Mutating a nanobody against a RelE/ParE family toxin

The target was a type II toxin-antitoxin system RelE/ParE family toxin from Bacteroidota: MKREVVITPLAFYEIENLFEFLVLKWNHKVKTKFSNKLNDIINLIADDPEMFPVSNKSRRIRKCVISKQSILFYKFNDKHIVILSLFDTRQDPNKINKIK

The starting binder was a 124-residue nanobody: QVQLVESGGGLVQTGDSLRLSCAASGRTSSIGSLGWFRQAPGKERELVAAIIRLVGTTYYADFAKGRFTISRDNAKNMLYLRMSSLKPEDTAVYYCAASVENRLRRNPDDYDYWGQGTQVTVSS

Predicted structure:
Amino acid sequence: MKREVVITPLAFYEIENLFEFLVLKWNHKVKTKFSNKLNDIINLIADDPEMFPVSNKSRRIRKCVISKQSILFYKFNDKHIVILSLFDTRQDPNKINKIK
Amino acid sequence: QVQLVESGGGLVQTGDSLRLSCAASGRTSSIGSLGWFRQAPGKERELVAAIIRLVGTTYYADFAKGRFTISRDNAKNMLYLRMSSLKPEDTAVYYCAASVENRLRRNPDDYDYWGQGTQVTVSS
């Protein structure tokens, strides 16, 4: 049975802020291109949730590099794919420890 | 609150294509996900497809895969369902639905707002 995709409040906030930043700094085309890439990756995760590596801090949390500036963190179970965070790689790496 | 109004239904022939539209109004920024459901006479309402508004991630019921495409236009507050290769078993009332949660919801009970529905009839 195909898993449901869930976006956490943290991930939603981070994605919304990034989209807003991309539109303000660049344009809607740049935001749309990134959004399409993100959507493609979420679809890949839904098809094969184990294809991306586990994170350094948890065997249940996996990570996918979206771009030089963005890492997507997620977890899954039999029923759900949970998008935990879209992390800006220029932030302090110790902030990753707060992703649940 | 959110209001949803479907349009684009009608009578078509087997093999035809049809595009359904759903206009959202009100507090549309509160919408996390959107879906199309259908209900044939004597049957339970069933999911056709769902989409997460922010990112555009989709889910399709098995009968819809390869034939139906869900999409949205956030600037216009529109949800669409493009249906192709229509069959008599696709005959149903089609409903637009919205949830405040950022989840691909498959159960009708998980949706907060509903349209009135639009009839699609596929003749042989």

The site combined a target strand, Glu4 to Ile7, with helices bearing Phe12, Ile15, Phe19 and Asn39. The nanobody's CDR3 paired with the strand, while CDR2 reached across both strand and helices. Numbering is sequential along each chain and follows no antibody scheme. All structures and binding effects here were computed, not measured in a laboratory. Each variant was built on the baseline, the best design so far, and compared with it.

The first variant put isoleucine in place of Thr57, a CDR2 residue hydrogen-bonded to target Asn39. Predicted binding was impaired. No reliable pose emerged, so the contacts could not explain why.

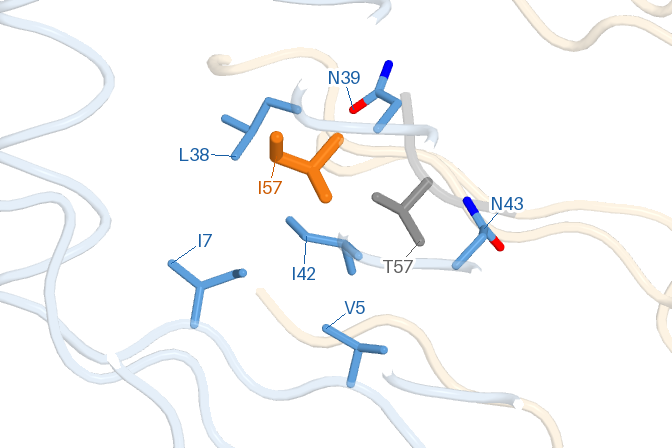
Isoleucine (orange) in place of Thr57 (gray), with target residues including Val5, Asn39 and Ile42 in blue. Only one of the repeated predictions is pictured each time, with dashes for its possible hydrogen bonds; the text follows the consensus of the predictions, so the two can differ.

Next came tryptophan in place of Val55, which lay against target Ile7 and Ile15. This variant was predicted to bind less tightly than the baseline. Its placement was uncertain, and the indole may have been too bulky.

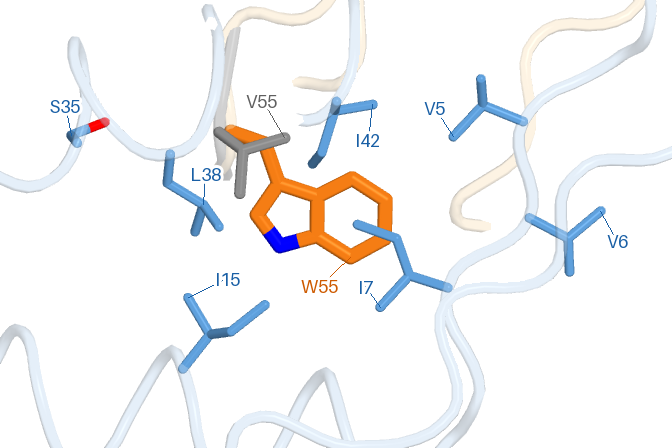
Tryptophan in place of Val55, laid onto the earlier pose, with target Ile7, Ile15 and Leu38.

Leucine in place of Thr57 was paired with tyrosine in place of Asn102. The threonine bonded to target Asn39; the asparagine touched target Phe12 and paired backbones with Ile7. All told, modelled binding was weaker. Neither mutation could be singled out, and there was no dependable structure to inspect.

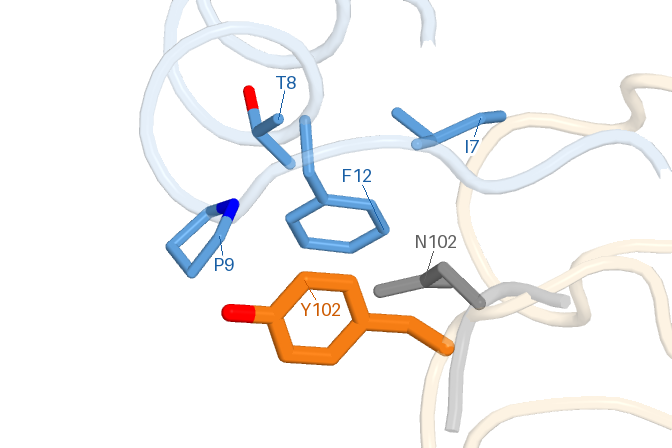
Tyrosine in place of Asn102, with target Ile7, Pro9 and Phe12.

Proline in place of Arg105 changed a CDR3 residue with no steady target contact. By the prediction, it likely enhanced binding, and it joined the baseline. The proline only grazed target Glu4. Binder Val55 gained contact with target Phe19 and a backbone hydrogen bond to Ser35, while binder Ile52 and Arg103 lost their links to target Val5 and His80, respectively. Proline restricts the backbone and may have steadied the loop.

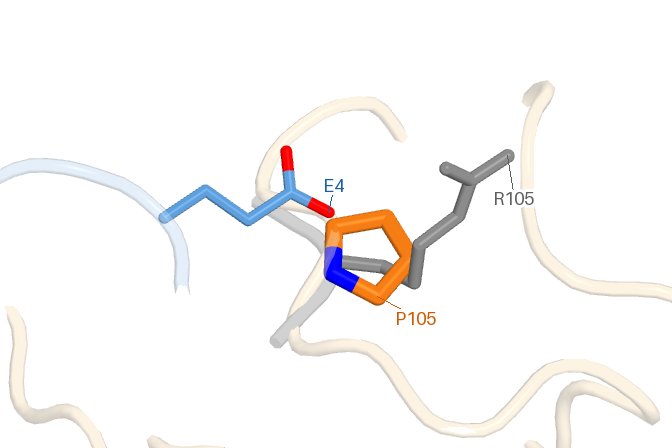
Proline in place of Arg105, with target Glu4.

In CDR2, arginine in place of Leu54 came with aspartate in place of Tyr59. The leucine lay across target Phe12, Ile15, Glu16 and Phe19, and the tyrosine rested on target Lys2. The pair appeared to disfavor binding in the model. No clear pose resulted, though trading two packing side chains for charged ones may have cost nonpolar contact.

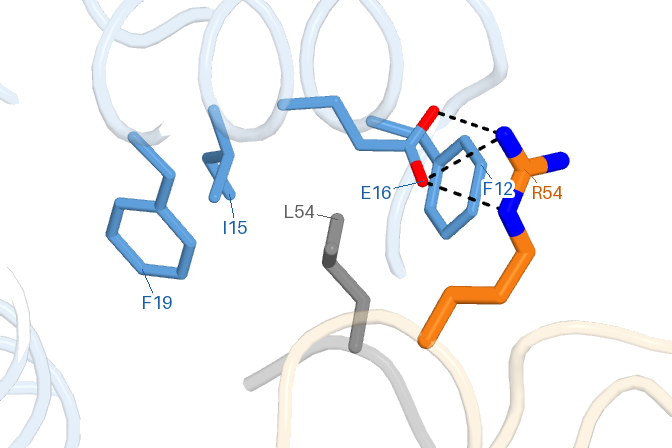
Arginine in place of Leu54, with target Phe12, Ile15, Glu16 and Phe19.

Another variant had lysine in place of Tyr59, beside target Lys2, and serine in place of Leu104, which paired backbones with target Val5. With both, affinity was expected to fall. The new lysine merely brushed target Glu4, and the serine made a backbone hydrogen bond to that glutamate. Losing both original contacts, along with binder Val55's recent gains, plausibly outweighed new packing on target Val5.

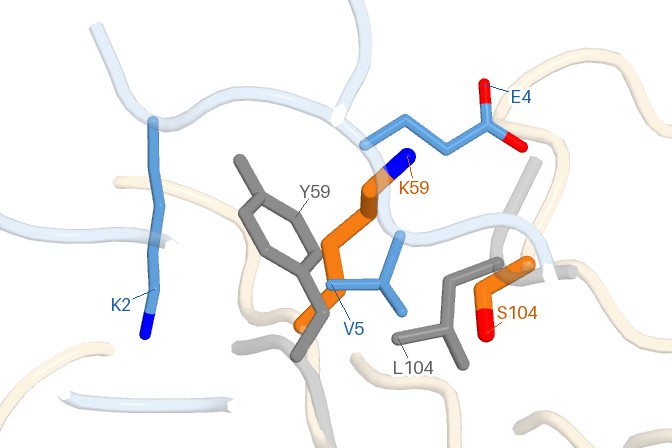
Serine in place of Leu104 and lysine in place of Tyr59, with target Lys2, Glu4 and Val5.

Proline in place of Gly56, which skimmed target Asn39, was combined with valine in place of Tyr59, the neighbor of target Lys2. Computed binding was severely impaired, and the binder had no settled position. Proline may have forbidden a backbone shape that glycine allowed, or valine may have been too short to reach the target.

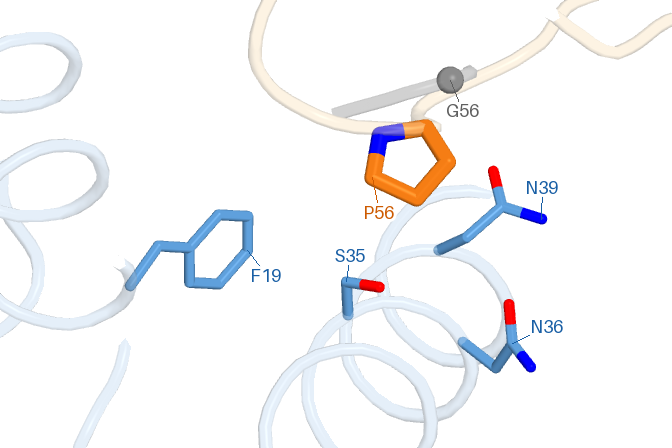
Proline in place of Gly56, with target Phe19, Ser35 and Asn39.

Phenylalanine in place of Leu104 enlarged the CDR3 residue paired with target Val5. This variant was predicted to bind far less tightly. The complex could not be modelled reliably, but a rigid ring might fit poorly beside the strand.

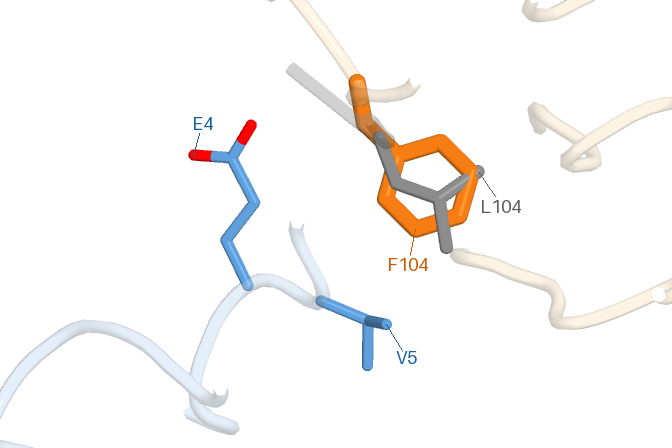
Phenylalanine in place of Leu104, with target Glu4 and Val5.

Histidine in place of Ile52 accompanied serine in place of Arg106. The CDR2 isoleucine touched target Ile7, while the CDR3 arginine lay against target Glu4 and hydrogen-bonded to the Lys2 backbone. Overall, modelled binding was much weaker, with no trustworthy pose. Either a polar ring on a nonpolar surface or the loss of arginine's reach could have been responsible.

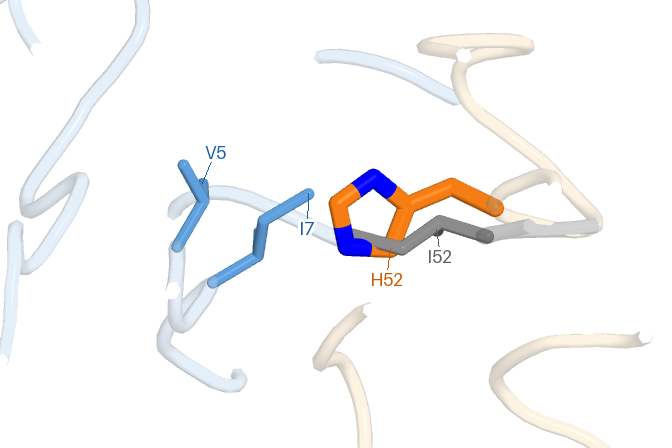
Histidine in place of Ile52, with target Val5 and Ile7.

Phenylalanine in place of Ile52 changed the same contact with target Ile7. According to the model, it likely had little effect on binding, and the baseline stayed. The ring reached both target Val5 and Ile7, but binder Val55 lost its contact with target Ile7, and binder Leu104 lost its pairing with target Val5. Gains and losses may have cancelled.

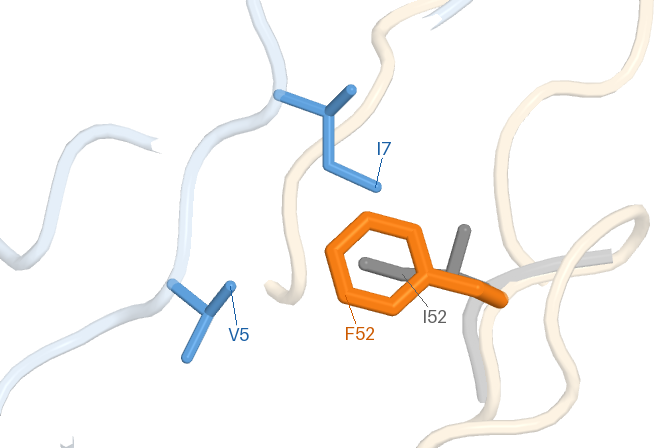
Phenylalanine in place of Ile52, with target Val5 and Ile7.

Isoleucine in place of Thr57 returned, now with glycine in place of Asn102. The threonine bonded to target Asn39, and the asparagine met target Ile7 and Phe12. Together they appeared to favor predicted binding, and both entered the baseline. Ile57 nestled against target Val5, Asn39 and Ile42, while Gly102 kept the backbone pairing with target Ile7. Binder Arg53 gained contact with target Phe12 and a salt bridge to Glu16, although binder Val55 lost its links to target Phe19, Ser35 and Asn39. Removing the asparagine side chain may have made room for Arg53. Since Ile57 alone had fared worse in the starting design, its value probably depended on its surroundings, and neither mutation could take sole credit.

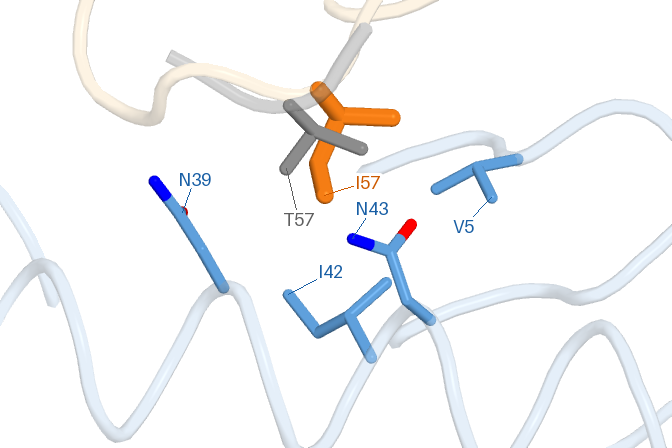
Isoleucine in place of Thr57, with target Val5, Asn39 and Ile42.

The next variant put phenylalanine in place of Gly56, at the edge of target Asn39, and valine in place of Gly102, paired with target Ile7. Affinity was expected to fall sharply. No pose was convincing, though either added side chain could have crowded the interface or strained its loop.

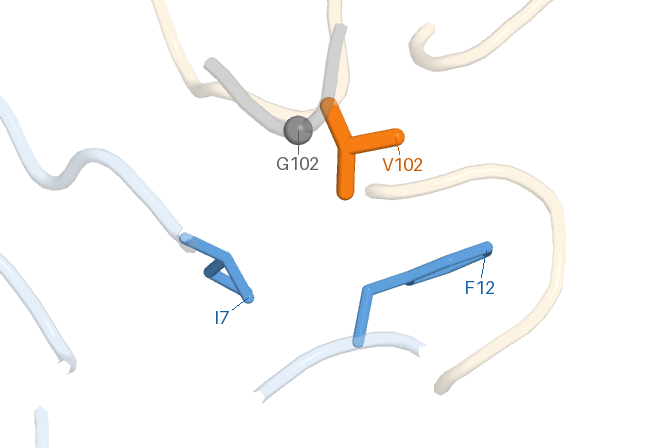
Valine in place of Gly102, with target Ile7 and Phe12.

Histidine in place of Ile52, still against target Ile7, was then tried alone. Predicted binding was greatly impaired. The structure was uncertain, but histidine needed no partner mutation to do harm here, suggesting that this patch preferred a nonpolar side chain.

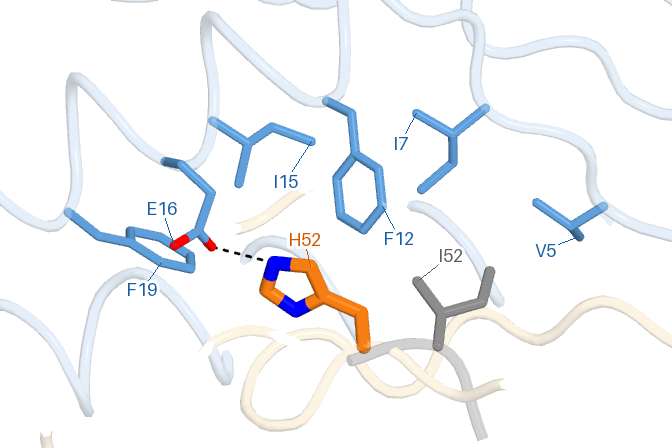
Histidine in place of Ile52, with target Val5, Ile7 and Phe12.

Phenylalanine in place of Leu104 was repeated, with the leucine now making a backbone hydrogen bond to target Glu4. The variant was again predicted to bind far less tightly, without a reliable pose. The same result on two baselines suggested that the ring itself was poorly tolerated.

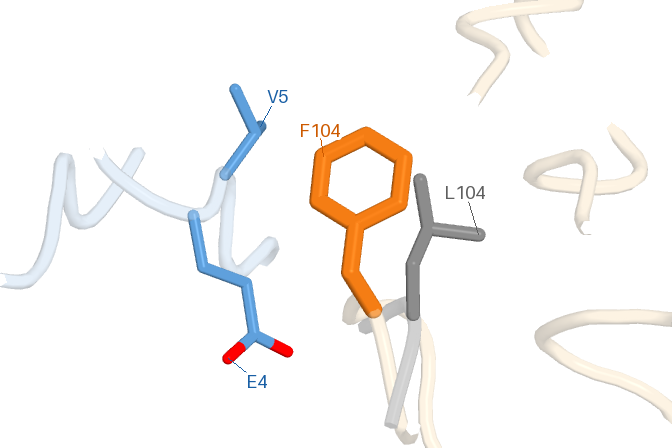
Phenylalanine in place of Leu104, laid onto the earlier pose, with target Glu4 and Val5.

Tryptophan in place of Gly32, in CDR1, came with leucine in place of Pro105. The old residues lightly touched target Phe12 and Glu4, respectively. All told, computed binding was much weaker, and the binder's placement was unclear. The indole's bulk or the loss of proline's rigidity might have been the cause.

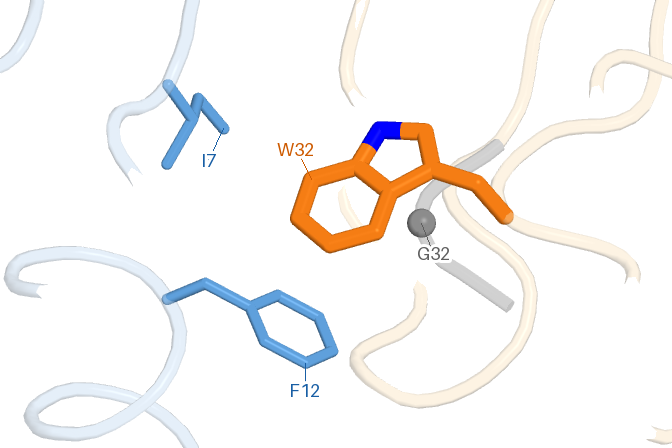
Tryptophan in place of Gly32, with target Ile7 and Phe12.

Phenylalanine in place of Ile52, which touched target Ile7, was also repeated. By the model's account, it likely enhanced binding greatly, and it joined the baseline. The ring again spanned target Val5 and Ile7, while binder Arg103 lost contact with target Val6 and binder Leu104 lost its bond to target Glu4. The ring's contacts alone did not explain the change from its earlier neutral result. Ile57 and Gly102, acquired in between, may have let it sit more comfortably.

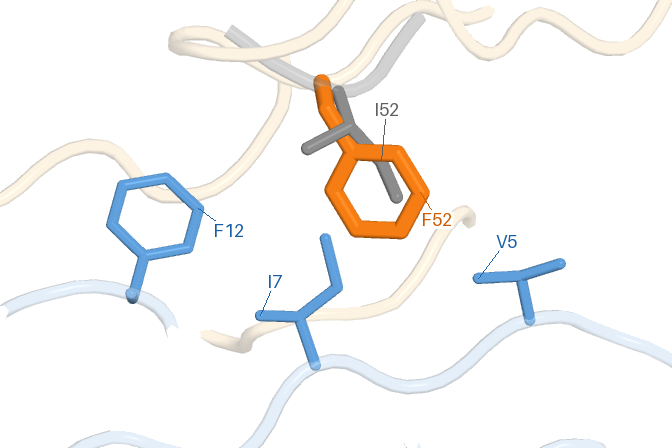
Phenylalanine in place of Ile52, with target Val5, Ile7 and Phe12.

Arginine in place of Leu54 was then paired with tyrosine in place of Gly56. The leucine touched target Phe12, Ile15 and Glu16, and the glycine's backbone bonded to target Asn39. The pair appeared binding-neutral in the prediction and was not kept. The pose shifted: Arg54 formed a salt bridge with target Glu16, and Tyr56 retained the backbone bond. Binder Arg53 lost its own bridge to that glutamate, so one charge pair seemingly just replaced another.

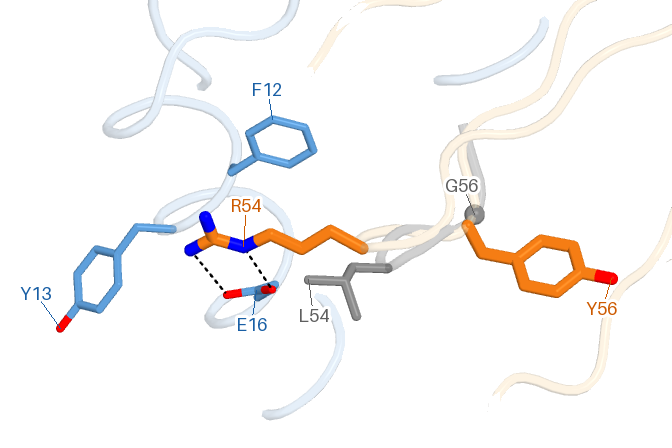
Arginine in place of Leu54 and tyrosine in place of Gly56, the old binder laid onto the new pose, with target Phe12, Tyr13 and Glu16.

Arginine in place of Gly32, which grazed target Phe12, was combined with isoleucine in place of Leu54, which met target Phe12, Ile15 and Glu16. With both, affinity was expected to rise, and they were kept. Arg32 lay against target Pro9 and Phe12, while Ile54 held the leucine's contacts and added target Phe19. Broader coverage of the helix probably helped, though the two contributions were not separated.

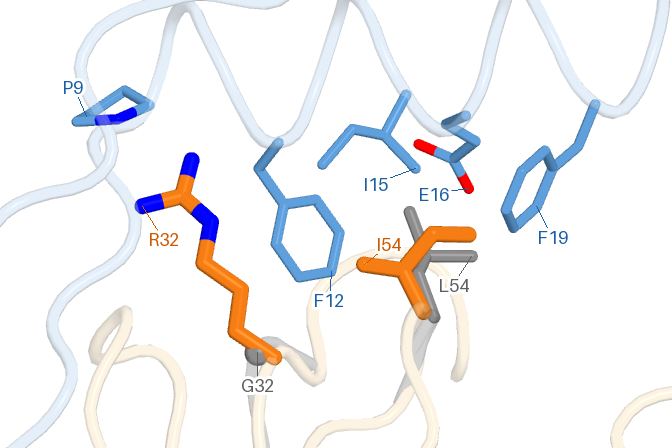
Isoleucine in place of Leu54 and arginine in place of Gly32, with target Pro9, Phe12, Ile15, Glu16 and Phe19.

The best design carried Arg32, Phe52, Ile54, Ile57, Gly102 and Pro105. It had a confidently modelled interface and was predicted to bind far better than the start. Its sequence was: QVQLVESGGGLVQTGDSLRLSCAASGRTSSIRSLGWFRQAPGKERELVAAIFRIVGITYYADFAKGRFTISRDNAKNMLYLRMSSLKPEDTAVYYCAASVEGRLPRNPDDYDYWGQGTQVTVSS

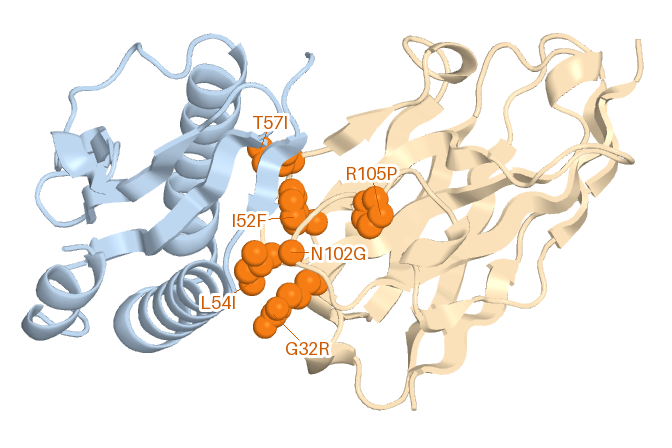
The final complex, with the target pale blue, the binder pale orange and the side chains that differ from the start as orange spheres.

For this target, the predictions favored a largely nonpolar CDR2: phenylalanine at 52 over target Val5 and Ile7, isoleucine at 54 along target Phe12 to Phe19, a compact valine at 55 against target Ile15, and isoleucine at 57 toward target Ile42. Around that core, they favored binder Arg53 bridging to target Glu16, binder Arg32 lying on target Pro9 and Phe12, and glycines at 56 and 102 offering backbone bonds to target Asn39 and Ile7. Proline suited position 105, and the gains at 52 and 57 appeared only alongside Gly102.

The predictions argued against histidine at 52, tryptophan at 55 and phenylalanine at 104. Replacing binder Tyr59, or putting tyrosine or valine at 102, also went with weaker predicted binding, though only in paired mutations that left the cause uncertain.